Mutations in a minibinder against PemK

The target was the growth inhibitor PemK from Alphaproteobacteria.

Target sequence: MAIPPPRNGAVIRYAYLWREEKERGLIEARKDRPAAVVLAHKDAATGRIVTFVLPITHSPPADLSVVVEIPADAKAHLGLDGERSWIVCDEINRFSWPGYDLRPIPGARPARWEYGMLPRGLYEQAKALFLDCRKRGRAKVADRD

Starting binder sequence: MSKLEKKRKKELESLIKEFEKLLKRFKKAIKKGDKKRAFIAFKYKETIEELKEVVEDADYSDEEDYEAIKSYMKDYIDHVKEHIEKAKQ

Computed backbone of the complex, before any changes:
Amino acid sequence: MAIPPPRNGAVIRYAYLWREEKERGLIEARKDRPAAVVLAHKDAATGRIVTFVLPITHSPPADLSVVVEIPADAKAHLGLDGERSWIVCDEINRFSWPGYDLRPIPGARPARWEYGMLPRGLYEQAKALFLDCRKRGRAKVADRD
Amino acid sequence: MSKLEKKRKKELESLIKEFEKLLKRFKKAIKKGDKKRAFIAFKYKETIEELKEVVEDADYSDEEDYEAIKSYMKDYIDHVKEHIEKAKQ
Repeated sequence: MAIPPPRNGAVIRYAYLWREEKERGLIEARKDRPAAVVLAHKDAATGRIVTFVLPITHSPPADLSVVVEIPADAKAHLGLDGERSWIVCDEINRFSWPGYDLRPIPGARPARWEYGMLPRGLYEQAKALFLDCRKRGRAKVADRD
Repeated sequence: MSKLEKKRKKELESLIKEFEKLLKRFKKAIKKGDKKRAFIAFKYKETIEELKEVVEDADYSDEEDYEAIKSYMKDYIDHVKEHIEKAKQ
């Protein structure tokens, strides 16, 4: 039986490539990080699950209008560290699941590639902000295929 | 380890070997100067190495663990096959 596709709102371990890094000519992500799945859907032509992820970072963003902070209790529920974190909603990586940037969670049994689910309200907030950034032409998509 | 567990582990190890063979074919199909495909090949090498650790540490008595790993490996194998075909263009 095939593993179900990632659900919208899942937090995965991912080697995210930032827009600034790509524009400088970098093709390798600097580190693996949590990333939030904002959309995953099956491409009828290929049968692949096309996945769109927003990066999660500890770096305080310069523009707070494009981020959603993850509350400490949500971070604890996901098993993430206690440091402040933000979902960055004007950055996105698109890839065909599972992709070469997806990383297994170390030590997890049974094997898994996601930490857990964002609380629904937080997911909806991040999704809404991402869609607003796209509508305004501010969202950048890095294609990782 | 039971007879079933040994069979499951052997199957996943065989899939790792298939993945490695396909990665070699991908690397050979990459045209000179194609830095993007060379980077993708490098990333799949990292994926293979992580999957080797996952296969070594898996719980082969747990069907869900075994099936999860098998399914992801088959998806990665199919991705590399697609990359090979694109690189031949």

All structures and effects on binding described here were computed, not measured in an experiment.

The first step combined E50Y, L51W and I69Y, and scored far below the starting design, which remained the reference. Binder E50 had formed a salt bridge with target R103, I69 had rested on target A111, and L51 had only grazed target W113. The variant could not be placed reliably, so crowding by three aromatic rings and loss of the charge pair were only possible explanations.

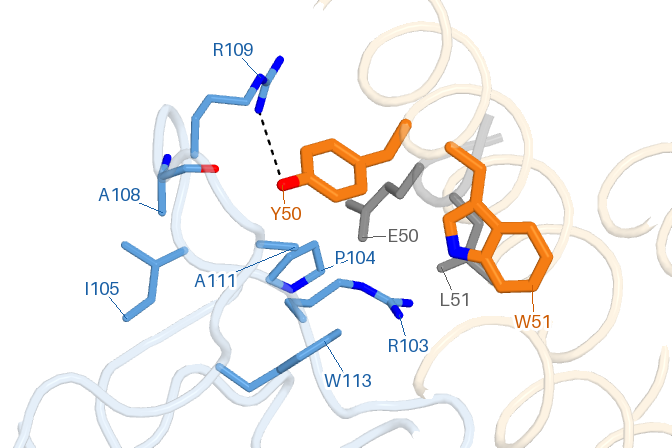
E50Y and L51W near target R103, P104 and W113, with old side chains gray, new ones orange and target residues blue. The close-ups each come from a single predicted structure, whose polar contacts are dashed; a bond that most other predictions lack is treated as absent in the text.

With Y44N, E46L and Y76T, the modelled interface deteriorated sharply. The two tyrosines had lain against target Y100 and P98, respectively, and E46 had paired with target R103. No dependable pose emerged, and the cost of losing aromatic surface could not be separated from that of losing a charge.

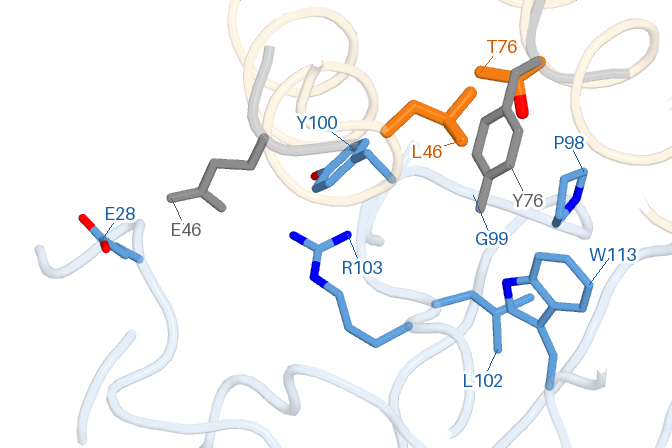
Y76T and E46L, overlaid on the reference pose, near target P98, Y100 and R103.

Y76E alone scored level with the reference and was not kept. Glutamate still leaned on target P98, suggesting that this contact did not require a ring in the starting design.

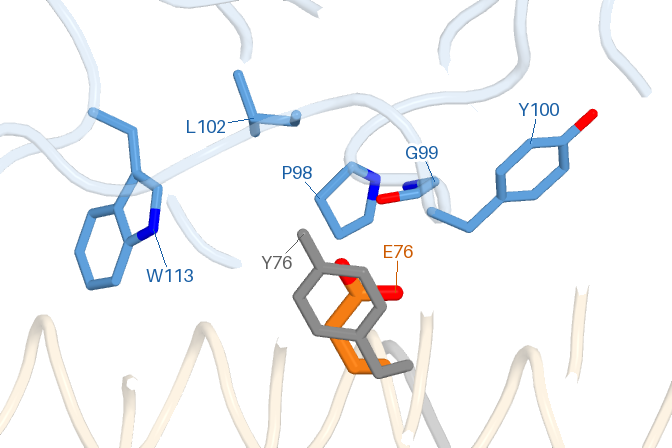
Y76E beside target P98, G99 and Y100.

D75Y was expected to make a weaker binder. The aspartate had sat against target P98, where a bulky ring may have lacked room, although the variant's placement was too uncertain to show this.

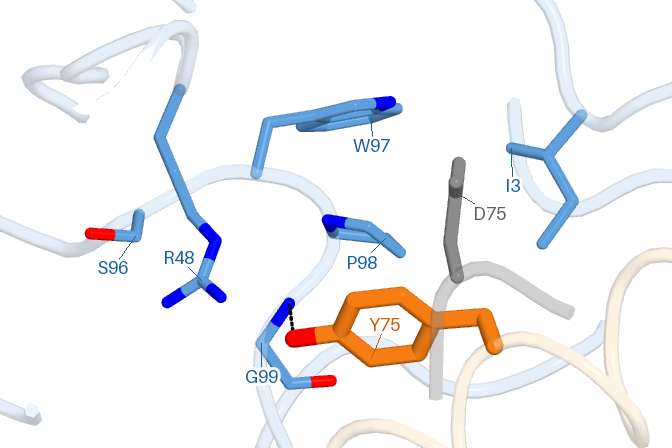
D75Y near target I3, W97 and P98.

K43Y, Y44R and D57Q together scored below the reference. Binder K43 and D57 had made salt bridges to target D101 and R109, respectively, while K43 and Y44 both touched target Y100. Removing two complementary charges plausibly hurt, but there was no trustworthy model of the new contacts.

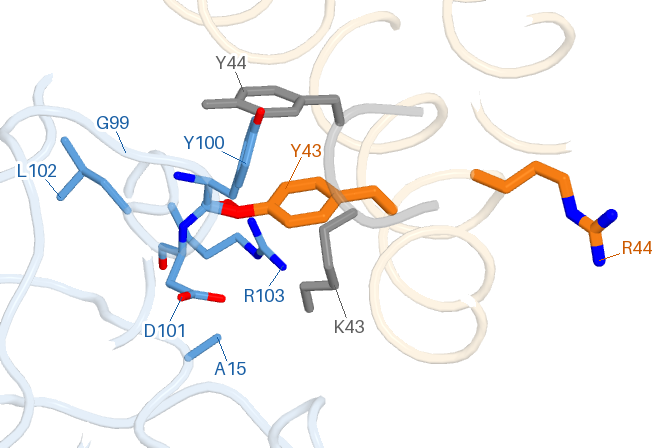
K43Y and Y44R around target Y100, D101 and R103.

The next step introduced F39E, T47L and K74E, and the modelled interface improved greatly, making this the new reference. T47 had hydrogen-bonded to target R103, whereas leucine packed against it. Arginine offers a hydrocarbon stretch as well as a charge, so it can suit a nonpolar neighbor. Position 39 gave up its contacts with target I27 and E28, and E74 just reached target M1. An unfavorable approach between the positive charges of binder K43 and target R103 also disappeared. None of the mutations was tested alone, so the gain belonged to the set.

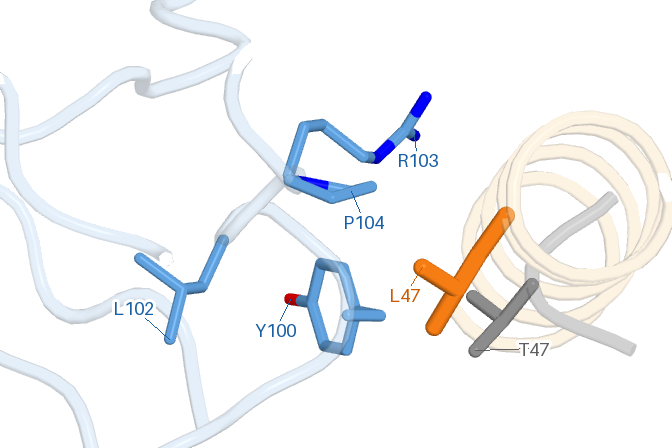
T47L beside target L102, R103 and P104.

On this background, D75W scored far below the reference. Tryptophan touched target I3 and P98, as aspartate had, but neighboring binder Y76 lost the hydrogen bonds it now made to target W113 and the L102 backbone. The large ring probably disturbed the local fit, and new backbone hydrogen bonds from binder Y72 and Y76 did not compensate.

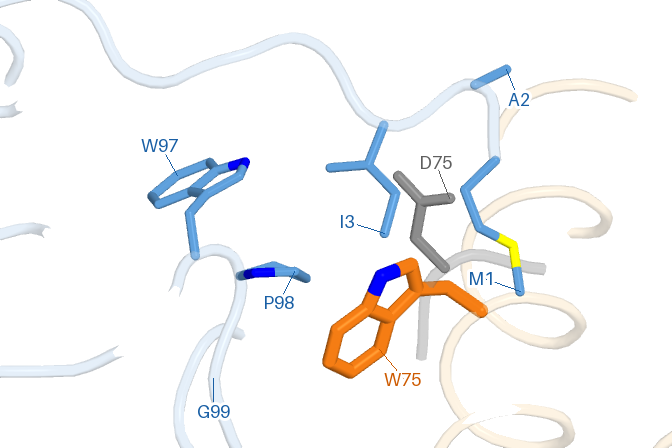
D75W next to target I3 and P98.

Combining L47V, D75W and Y76R also gave a much weaker predicted binder. The set shortened the side chain lying on target R103, repeated the bulky substitution beside target P98 and removed the tyrosine bonded to target L102 and W113. Any of these could have contributed, as the new pose was unresolved.

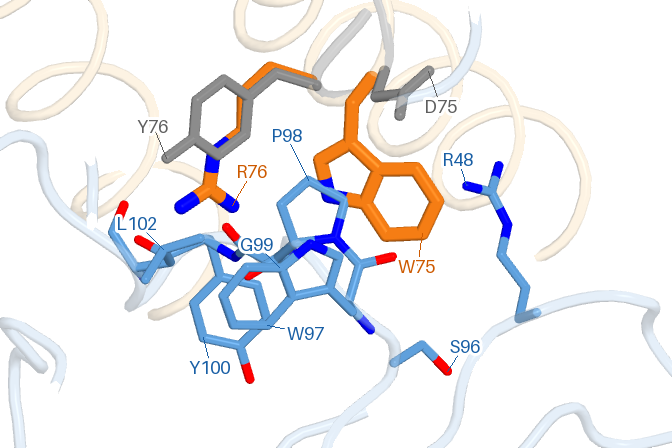
Y76R and D75W, overlaid on the reference pose, near target P98, G99 and L102.

L51F, A58K and D78L caused a large deterioration of the modelled interface. The original residues had only brushed the target: L51 at P104 and W113, A58 at R109, and D78 at R48. These light contacts did not explain the result, and the variant had no reliable placement.

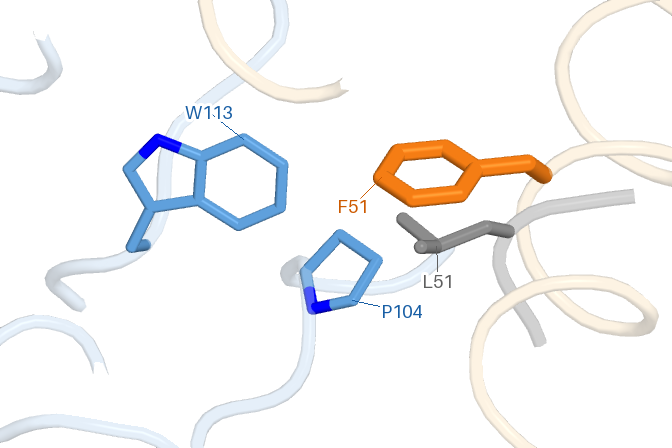
L51F near target P104 and W113.

D75G scored above the reference and was carried forward. Without a side chain, position 75 scarcely touched target I3 and P98, while binder Y72 gained a contact with target P4. Glycine usually costs helix stability, but here it may have let the helix settle more snugly against the target. That reading also fitted the losses with tyrosine and tryptophan.

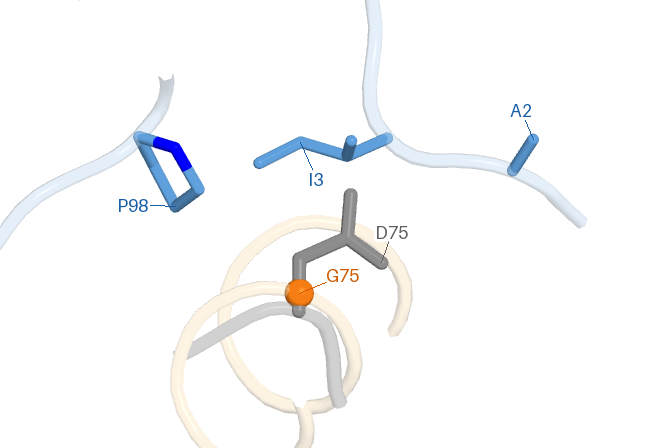
D75G beside target A2, I3 and P98.

E50Q left the modelled interface about as good as before and was not adopted. Glutamate's salt bridges to target R13 and R103 gave way to a hydrogen bond with target D32 and packing against target R103 and P104. The neutral amide apparently recovered roughly what the charge had provided.

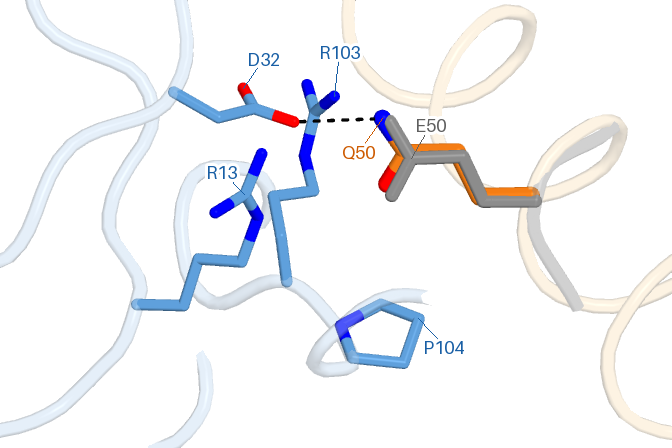
E50Q among target R13, D32, R103 and P104.

E39D made no appreciable difference to predicted binding, so glutamate stayed. In the current reference E39 formed a salt bridge with target R19, whereas the shorter aspartate held no lasting contact. That bridge therefore seemed to contribute little.

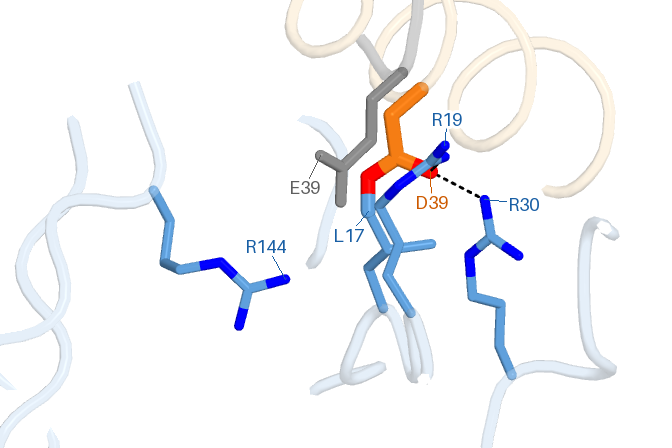
E39D near target R19, R30 and R144.

A variant carrying E39R, D57N and H79Y scored far below the reference. Position 39 switched its salt bridge from target R19 to E28, and Y79 settled against target R48 and the P98 to Y100 loop, which histidine had only skimmed. However, N57 could not keep the salt bridge to target R109, and binder E50 lost its bridge to target R103 and lay near the like-charged target D32. These electrostatic costs may have outweighed the added packing.

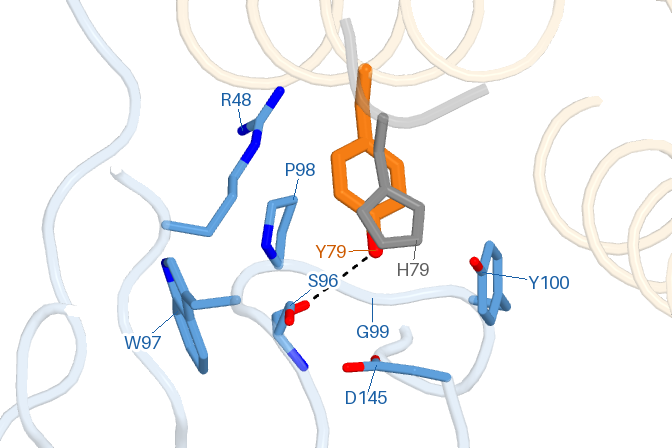
H79Y beside target R48, S96, P98 and Y100.

H79N scored on a par with the reference and was set aside. Asparagine replaced histidine's glancing contacts with hydrogen bonds to target R48 and the S96 backbone. Polar groups must shed water to form such bonds, which may explain the lack of a net gain.

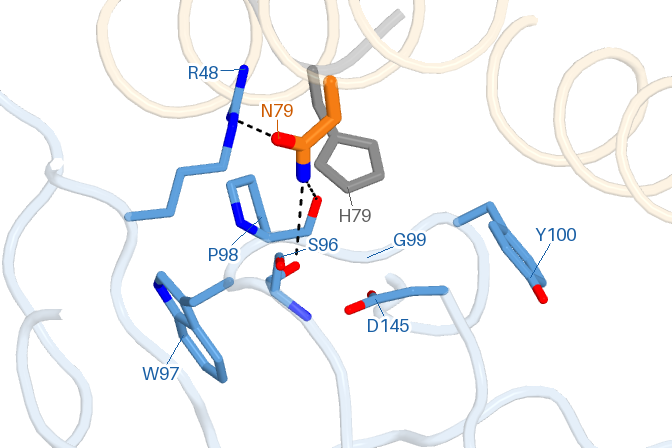
H79N near target R48 and S96.

Y72L was expected to be a much weaker binder. The tyrosine had nestled among target I3, P4, L102 and W113. Leucine retained I3 and W113 and reached target P104, but lost the other two, and binder Y76 lost its hydrogen bond to W113. Hydrophobicity alone seemed insufficient here without the reach and flat face of the ring.

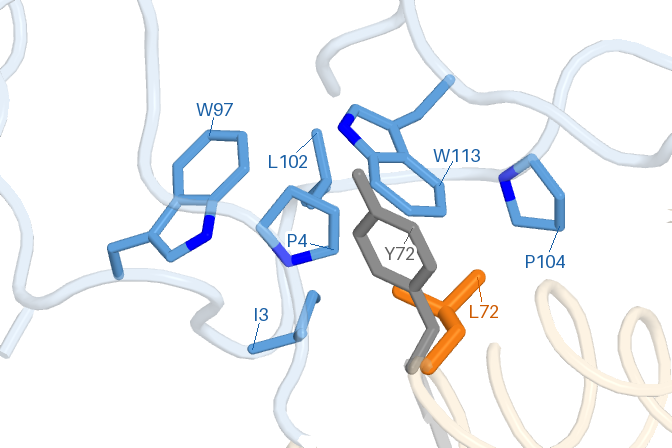
Y72L among target I3, P4, L102 and W113.

After I40K, L47N and Y72A, the modelled interface deteriorated severely. Alanine no longer reached target P4 or L102, and N47 traded packing on target R103 for a hydrogen bond to the L102 backbone. K40 kept the contact with target Y100 and added hydrogen bonds, but binder K43 lost its salt bridge to target D101. The new polar contacts were apparently poor substitutes, though no single mutation could be blamed.

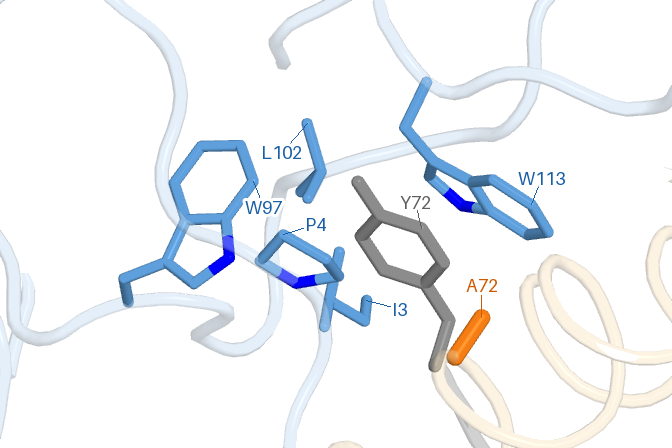
Y72A near target I3, P4, L102 and W113.

E67A, A68L and Y72A scored below the reference. Position 72 again lost target P4 and L102, and position 67 lost a faint contact with target M1. L68 pressed against target W113, which alanine had hardly reached, and binder Y76 also gained packing there. This may have partly offset the missing ring, but A68L was not tested alone.

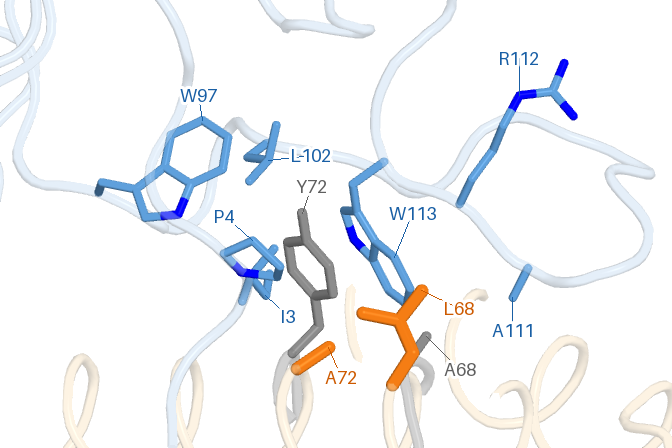
Y72A and A68L around target I3, L102 and W113.

V54W scored far below the reference. Valine had rested on target P104, while tryptophan also reached target A111, and the binder shifted. Binder Y72 lost target P4, and Y76 lost its hydrogen bonds to target L102 and W113. Extra bulk on one helix thus appeared to upset the fit of the other.

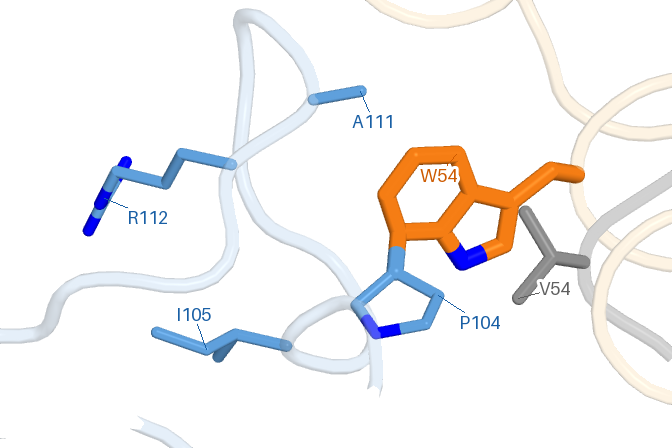
V54W beside target P104 and A111.

The best design overall carried F39E, T47L, K74E and D75G. It scored far above the start and had a confidently predicted interface.

Final binder sequence: MSKLEKKRKKELESLIKEFEKLLKRFKKAIKKGDKKRAEIAFKYKELIEELKEVVEDADYSDEEDYEAIKSYMEGYIDHVKEHIEKAKQ

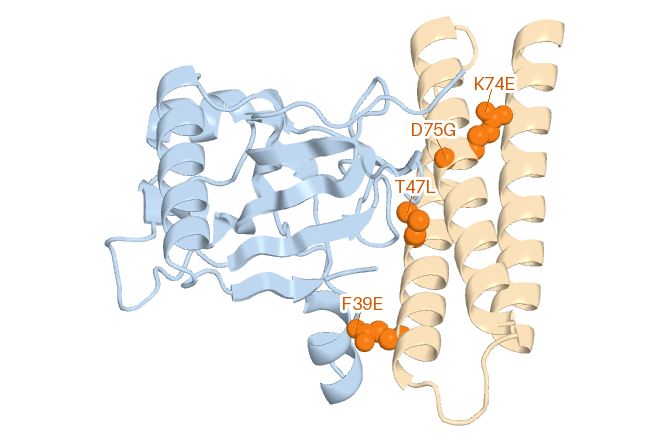
The final complex, with the target pale blue, the binder pale orange and side chains that differ from the start as orange spheres.

The predictions favored a binder whose second and third helices lay closely against the target's loops. On the second helix, the best design placed I40 and Y44 against target Y100, a leucine at 47 against target R103, and a compact valine at 54 against target P104. Complementary charges surrounded this packing: binder K43 paired with target D101, E46 with target K22, and D57 with target R109, although these positions were only tested in combinations. Position 50 accepted glutamate or glutamine, and position 39 accepted either acid.

On the third helix, the clearest preferences were tyrosine at 72, among target I3, P4, L102 and W113, and glycine at 75. Binder E82 paired with target R48, and position 79 tolerated histidine or asparagine. Y76 was replaceable by glutamate at the start, but its later hydrogen bond to target W113 vanished in several poorly scoring variants. The predictions disfavored large aromatic residues at 54 and 75, smaller side chains at 72, and combinations that removed the charges facing target D101 or R109.